User: What surface does this nanobody cover on its target, a primase-helicase zinc-binding domain-containing protein from Aeromonas?

Target: MTMAIKGGASPRFVSDVAAAACGHWPELLAAVGIDTPSRGKHGPCPACGGKDRFRLDDKGGRGTWICSQCGNGDGLDLVCRVFSTPPKEAAELIAPLVGLPAGGLDPIERERIQRQQQARAEQ

Starting nanobody: QVQLAESGGGLVQPGGSLRLSCSASGGLSLKYYVGWYRQAPGKQRELVASITNIGGERTNYADSVKGRFTISRDNVEKRVYLEMNNLKPEDTAVYYCNAIWKAKNYWGQGTQVTVSS

Expert: It covers a largely hydrophobic, mostly helical patch that includes the target's Leu28, Ala31, Phe83, Leu93, Pro96 and Leu97. Numbering runs sequentially along each chain, without an antibody scheme. All structures and binding effects here are computed, not measured.

User: The binder's Tyr32, in CDR1, rests against the target's Ala31. Give a verdict on Y32R: tighter, looser or the same?

Expert: Far looser, by prediction. The candidate has no reliable pose, but a flexible, charged arginine may be a poor substitute for a ring against this nonpolar spot.

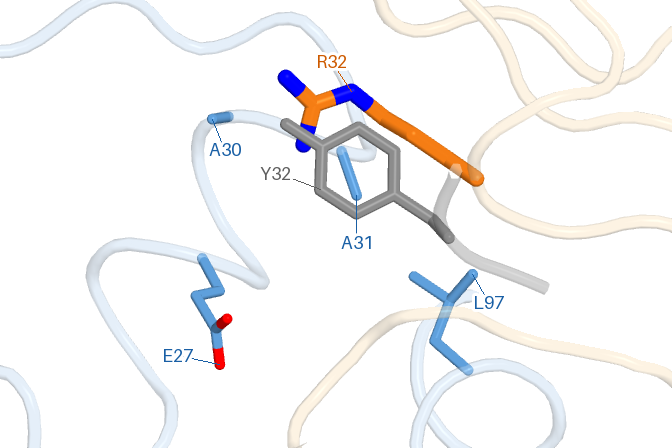
Y32R, with the old side chain gray, the new one orange, and target residues Glu27, Ala30, Ala31 and Leu97 blue. Here and below, any dashes link polar atoms that lie close in one sampled model; a bond that most other predictions lack is treated as absent in the text.

User: Its neighbor Tyr33 lies against the target's Pro96. How does Y33P fare against the starting design?

Expert: It is predicted to fare far worse, with no dependable placement. Proline removes the aromatic ring and restricts the backbone, which could distort CDR1.

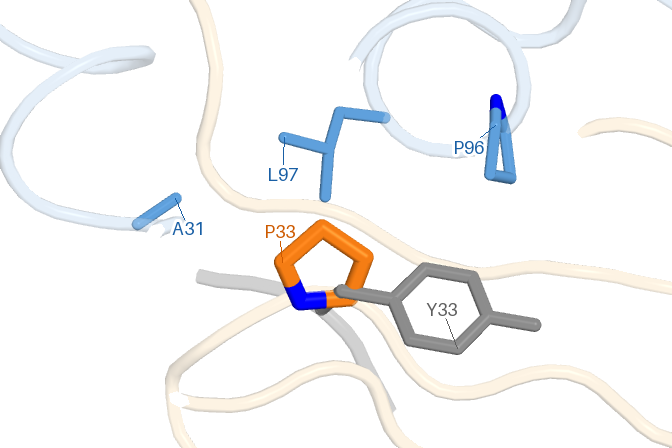
Y33P beside target residues Ala31, Pro96 and Leu97.

User: At that same contact with Pro96, would you keep Y33W or drop it?

Expert: Drop it; predicted binding suffers. Its pose is uncertain, though the larger indole may not fit where tyrosine does.

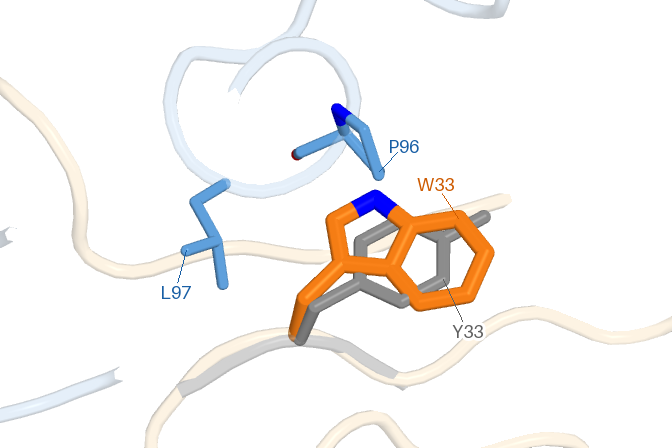
Y33W laid onto the earlier pose, with target residues Pro96 and Leu97.

User: The binder's Ile54, in CDR2, nestles among the target's His24, Glu27, Leu28 and Leu97. True or false: I54L strengthens binding.

Expert: False; computed binding gets weaker, and no clear pose emerges. Leucine is similarly hydrophobic but branches differently, so shape probably matters here.

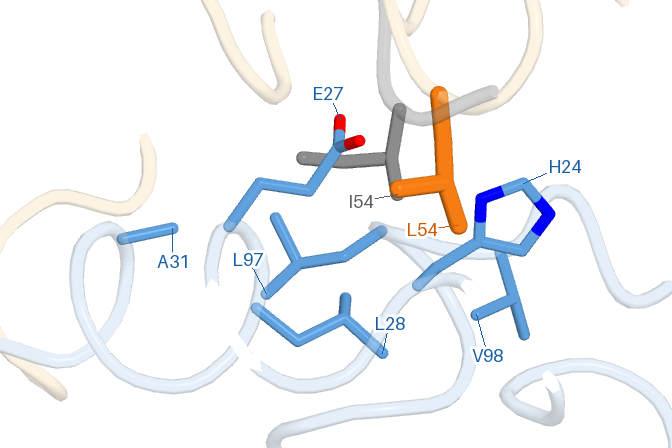
I54L among target residues His24, Glu27, Leu28 and Leu97.

User: The binder's Arg58, also in CDR2, hydrogen-bonds to the backbone of the target's Val98. What is R58Q likely to do together with I54V, beside the target's Leu28?

Expert: Likely diminish binding, with no trustworthy pose predicted. Valine may underfill the site and glutamine may not reach the backbone, but their effects can't be separated.

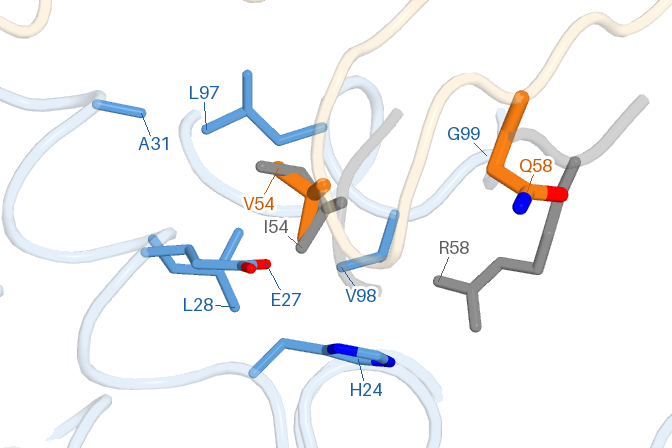
I54V and R58Q with target residues His24, Leu28, Leu97 and Val98.

User: Back to the binder's Tyr33, on the target's Pro96. Is binding impaired by Y33F?

Expert: No, predicted binding is about the same. The pose shifts, and phenylalanine touches the target's Pro96 and Leu97. Given the proline and tryptophan results, a six-membered aromatic ring seems to matter more than the hydroxyl. The starting design remains the current lead.

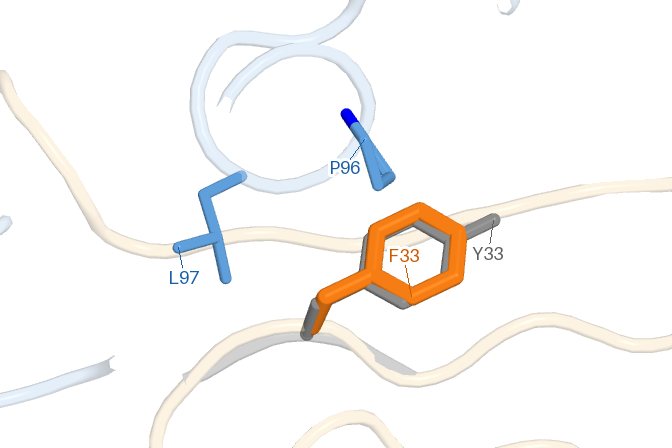
Y33F with target residues Pro96 and Leu97, the old binder laid onto the new pose.

User: I54K and R58S together change the binder's contacts around the target's Leu28 and at Val98. Tighter, looser or the same?

Expert: Much looser in the prediction, which leaves the pose unresolved. Lysine may bring charge into a partly nonpolar site, and serine is probably too short for arginine's bond. Either could be responsible.

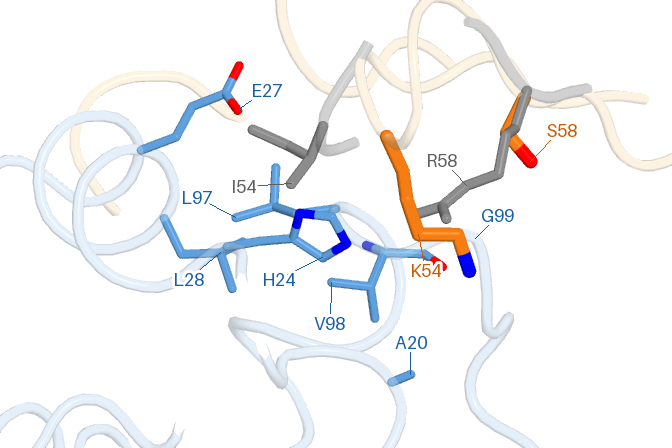
I54K and R58S laid onto the earlier pose, near target residues His24, Glu27, Leu28 and Val98.

User: How does Y32G, at the binder's contact with the target's Ala31, compare with the current lead?

Expert: It is expected to fare worse. No convincing pose appears; glycine presumably gives up the ring's packing and loosens the loop.

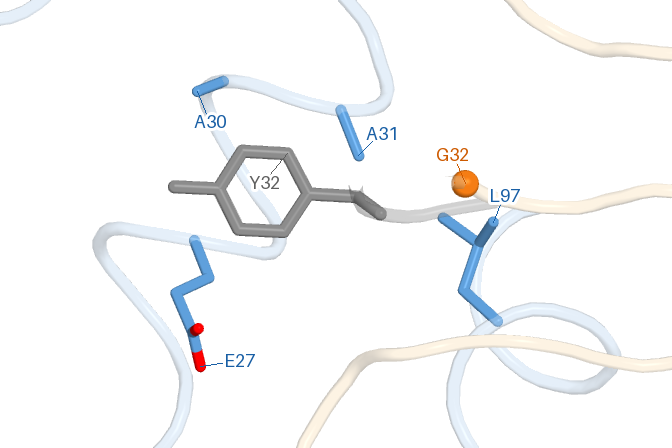
Y32G near target residues Glu27, Ala31 and Leu97.

User: The binder's Asn105, in CDR3, has no steady contact with the target. Keep N105D or drop it?

Expert: Keep it; predicted binding improves, making this the current lead. Asp105 lies against the target's Arg110, forms a salt bridge with it and hydrogen-bonds to Gln114. The charge pairing probably drives the gain.

Elsewhere, the binder's Tyr32, Asn60 and Trp107 gain contacts with the target's Glu27, Gly99 and Pro107, respectively, while its Ala103 loses the target's Leu93.

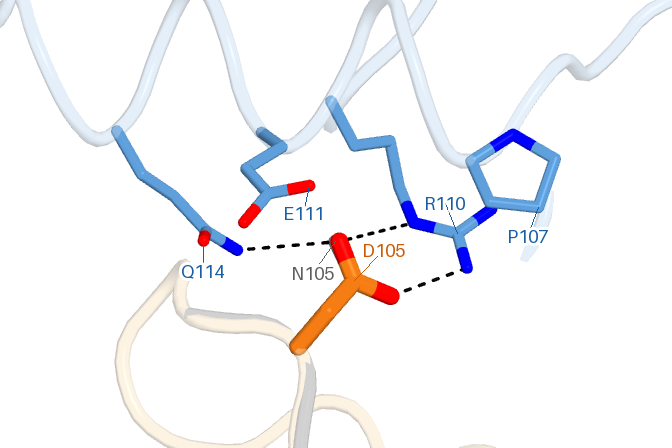
N105D with target residues Pro107, Arg110 and Gln114, the old binder laid onto the new pose.

User: The binder's Thr52, in CDR2, touches the target's Leu97 and hydrogen-bonds to its backbone. True or false: T52N strengthens binding.

Expert: False; modelled binding weakens. Asparagine only grazes the target's Pro96, Leu97 and Gly99. The binder's Gly55 gains a hydrogen bond to the target's Glu27, but its Tyr32 loses that residue, and its Arg58 and Asn60 lose their bonds to the target's backbone. A longer, more polar side chain may unsettle the loop.

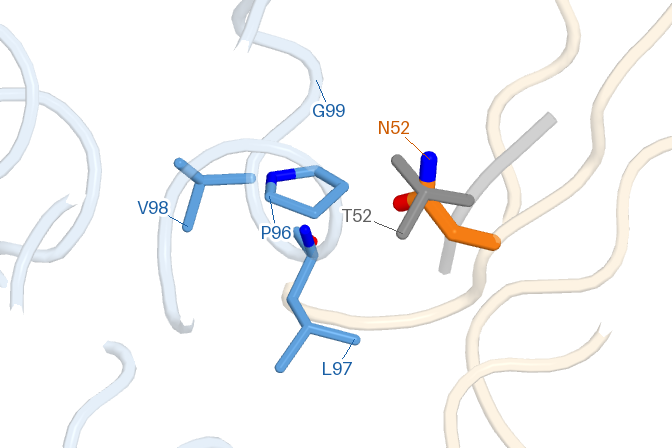
T52N beside target residues Pro96, Leu97 and Gly99.

User: The binder's Ile100, in CDR3, sits on the target's Pro96. What is I100Y likely to do to binding?

Expert: Enhance it, the predictions say, so it joins N105D in the current lead. Tyr100 contacts the target's Leu93, Pro96, Leu97 and Arg110 and hydrogen-bonds to the Leu93 backbone. That broader coverage apparently outweighs the contacts lost between the binder's Ile54, Asn60 and Asp105 and the target's Leu97, Gly99 and Gln114, respectively: packing for the first, and a hydrogen bond for each of the others.

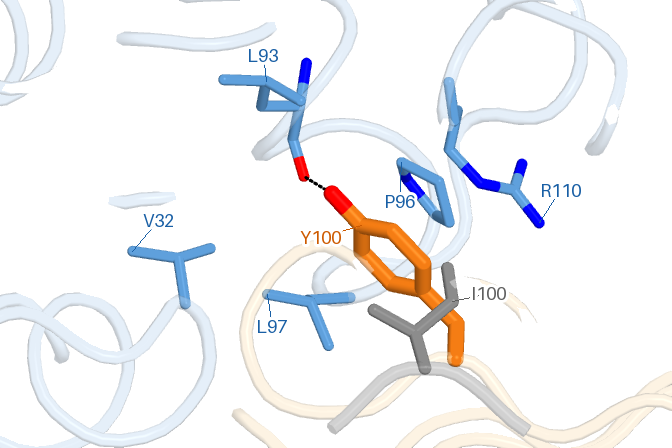
I100Y among target residues Leu93, Pro96, Leu97 and Arg110.

User: The binder's Tyr32 now touches the target's Ala31 and Leu97. Is binding impaired by Y32L?

Expert: Yes, it is predicted to be. Leucine keeps Ala31 but misses Leu97, although the binder's Ile54 regains that contact. With arginine and glycine also losing, this site seems to prefer a broad aromatic ring.

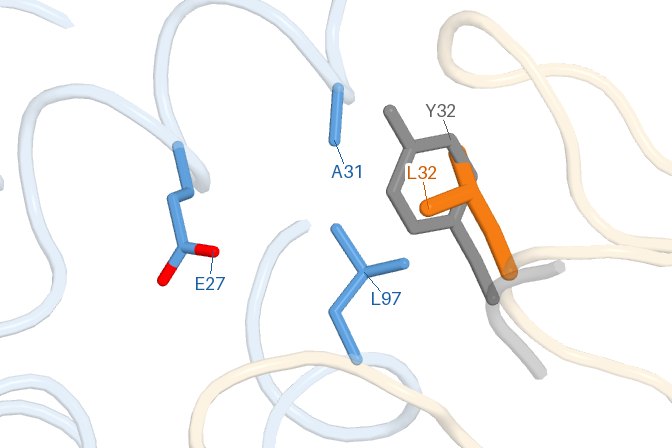
Y32L with target residues Glu27, Ala31 and Leu97.

User: In the current lead, Ile54 meets the target's His24, Glu27 and Leu28. Your verdict on I54N?

Expert: Far looser, as computed. Asparagine hydrogen-bonds to His24 and touches the target's Val98, but leaves Glu27 and Leu28, and the binder's Thr52 loses its bond to the target's Leu97. A new polar bond apparently can't repay the loss of well-fitted hydrophobic packing.

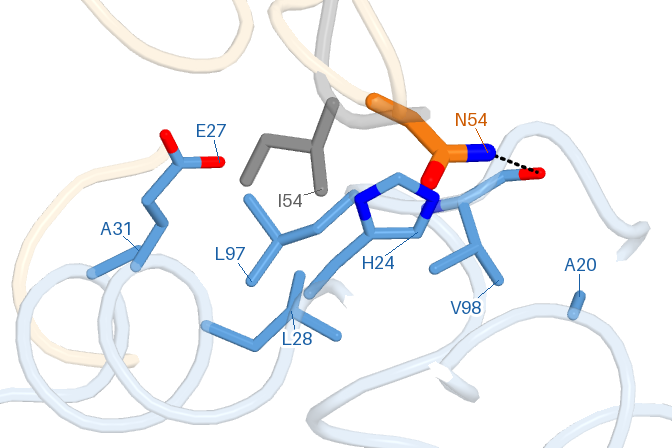
I54N among target residues His24, Glu27, Leu28 and Val98.

User: The binder's Ala103, in CDR3, tucks against the target's Val32 and Phe83. How does the A103V candidate fare?

Expert: Worse than the current lead, in the prediction. Valine keeps both contacts and adds the target's Leu93, so the contacts don't explain the loss. Crowding is one possibility.

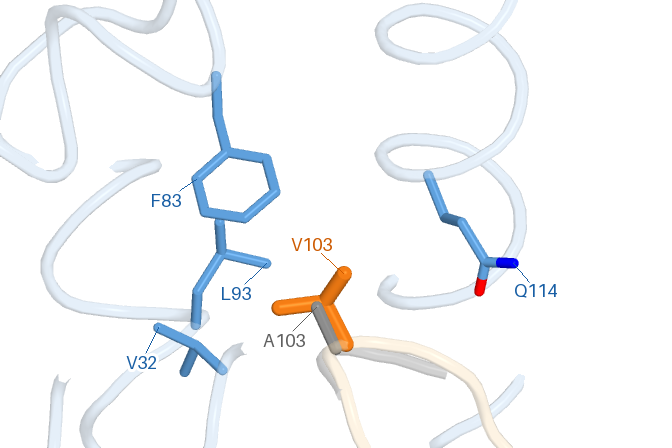
A103V beside target residues Val32, Phe83 and Leu93.

User: The binder's Asp105 now touches the target's Pro107 while salt-bridging to Arg110. Would you keep D105L?

Expert: Drop it; predicted binding suffers badly. Leucine still touches Arg110 but can't pair with its charge. Aspartate also beats the similarly shaped asparagine, which points to the negative charge as the useful feature.

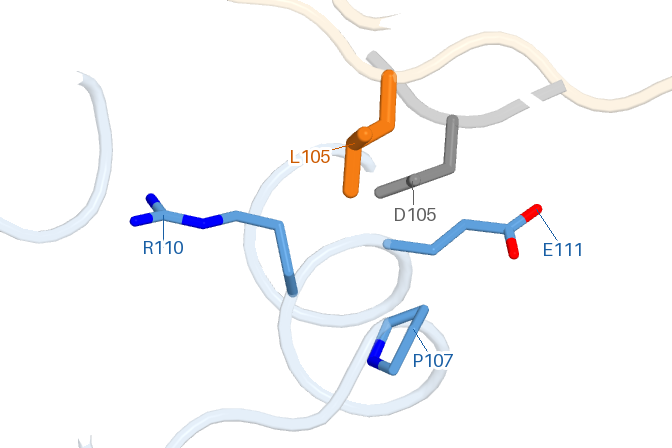
D105L near target residues Pro107, Arg110 and Glu111.

User: The binder's Thr52 and Arg58 hydrogen-bond to the target's backbone at Leu97 and Val98, respectively. True or false: T52V with R58K strengthens binding.

Expert: True, computed binding improves, and this candidate becomes the current lead. Val52 rests on the target's Gly99, and Lys58 only brushes Val98. Both hydrogen bonds disappear, and the binder's Ala103 loses the target's Val32, so the contacts don't account for the gain. Valine, unlike asparagine, keeps threonine's compact branched shape, which may help, but neither mutation can be credited alone.

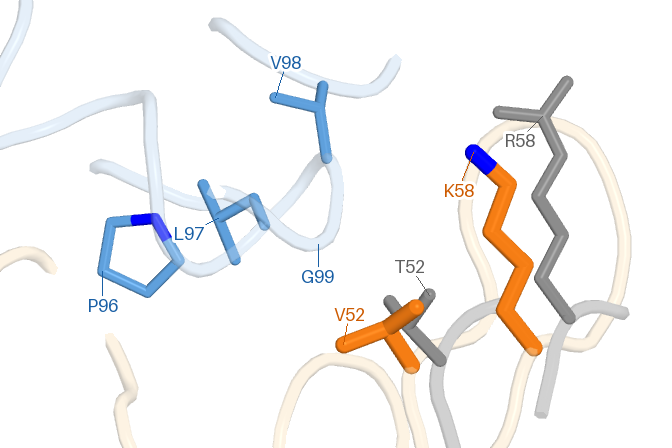
T52V and R58K with target residues Leu97, Val98 and Gly99.

User: Which design is best overall?

Expert: The one carrying T52V, R58K, I100Y and N105D, which is predicted to bind far better than the start. Its confidently modelled interface also uses the framework: the binder's Tyr37, Arg45 and Trp107 meet the target's Pro107, its Leu47 touches the target's Gly104, and its Asn60 hydrogen-bonds to the backbone of the target's Gly103.

Final nanobody: QVQLAESGGGLVQPGGSLRLSCSASGGLSLKYYVGWYRQAPGKQRELVASIVNIGGEKTNYADSVKGRFTISRDNVEKRVYLEMNNLKPEDTAVYYCNAYWKAKDYWGQGTQVTVSS

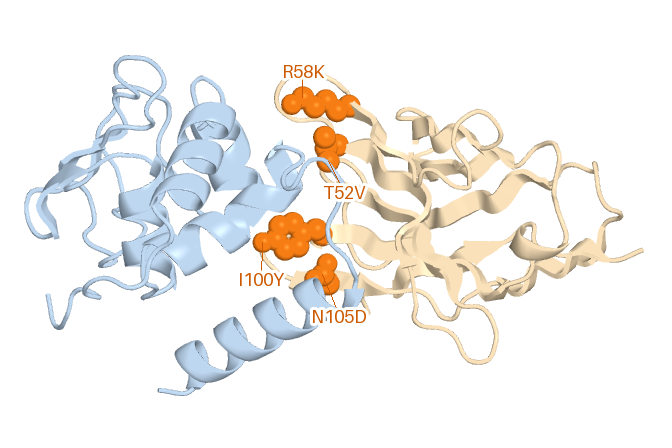
The final complex, with the target pale blue, the binder pale orange and the side chains that differ from the start as orange spheres.

User: So what does this target want from a binder?

Expert: The predictions favor aromatic rings over the hydrophobic patch: tyrosine at binder position 32 against the target's Ala31, tyrosine or phenylalanine at 33 against Pro96, and tyrosine at 100 across Leu93, Pro96 and Leu97. They also favor isoleucine at 54 beside the target's Leu28, alanine at 103 beside Phe83, and aspartate at 105 to pair with Arg110. Valine at 52 and lysine at 58 are favored as a pair.

They argue against removing the rings at binder positions 32 and 33, enlarging 33 or 103, putting asparagine at 52, making 54 polar or differently branched, and giving up the negative charge at 105.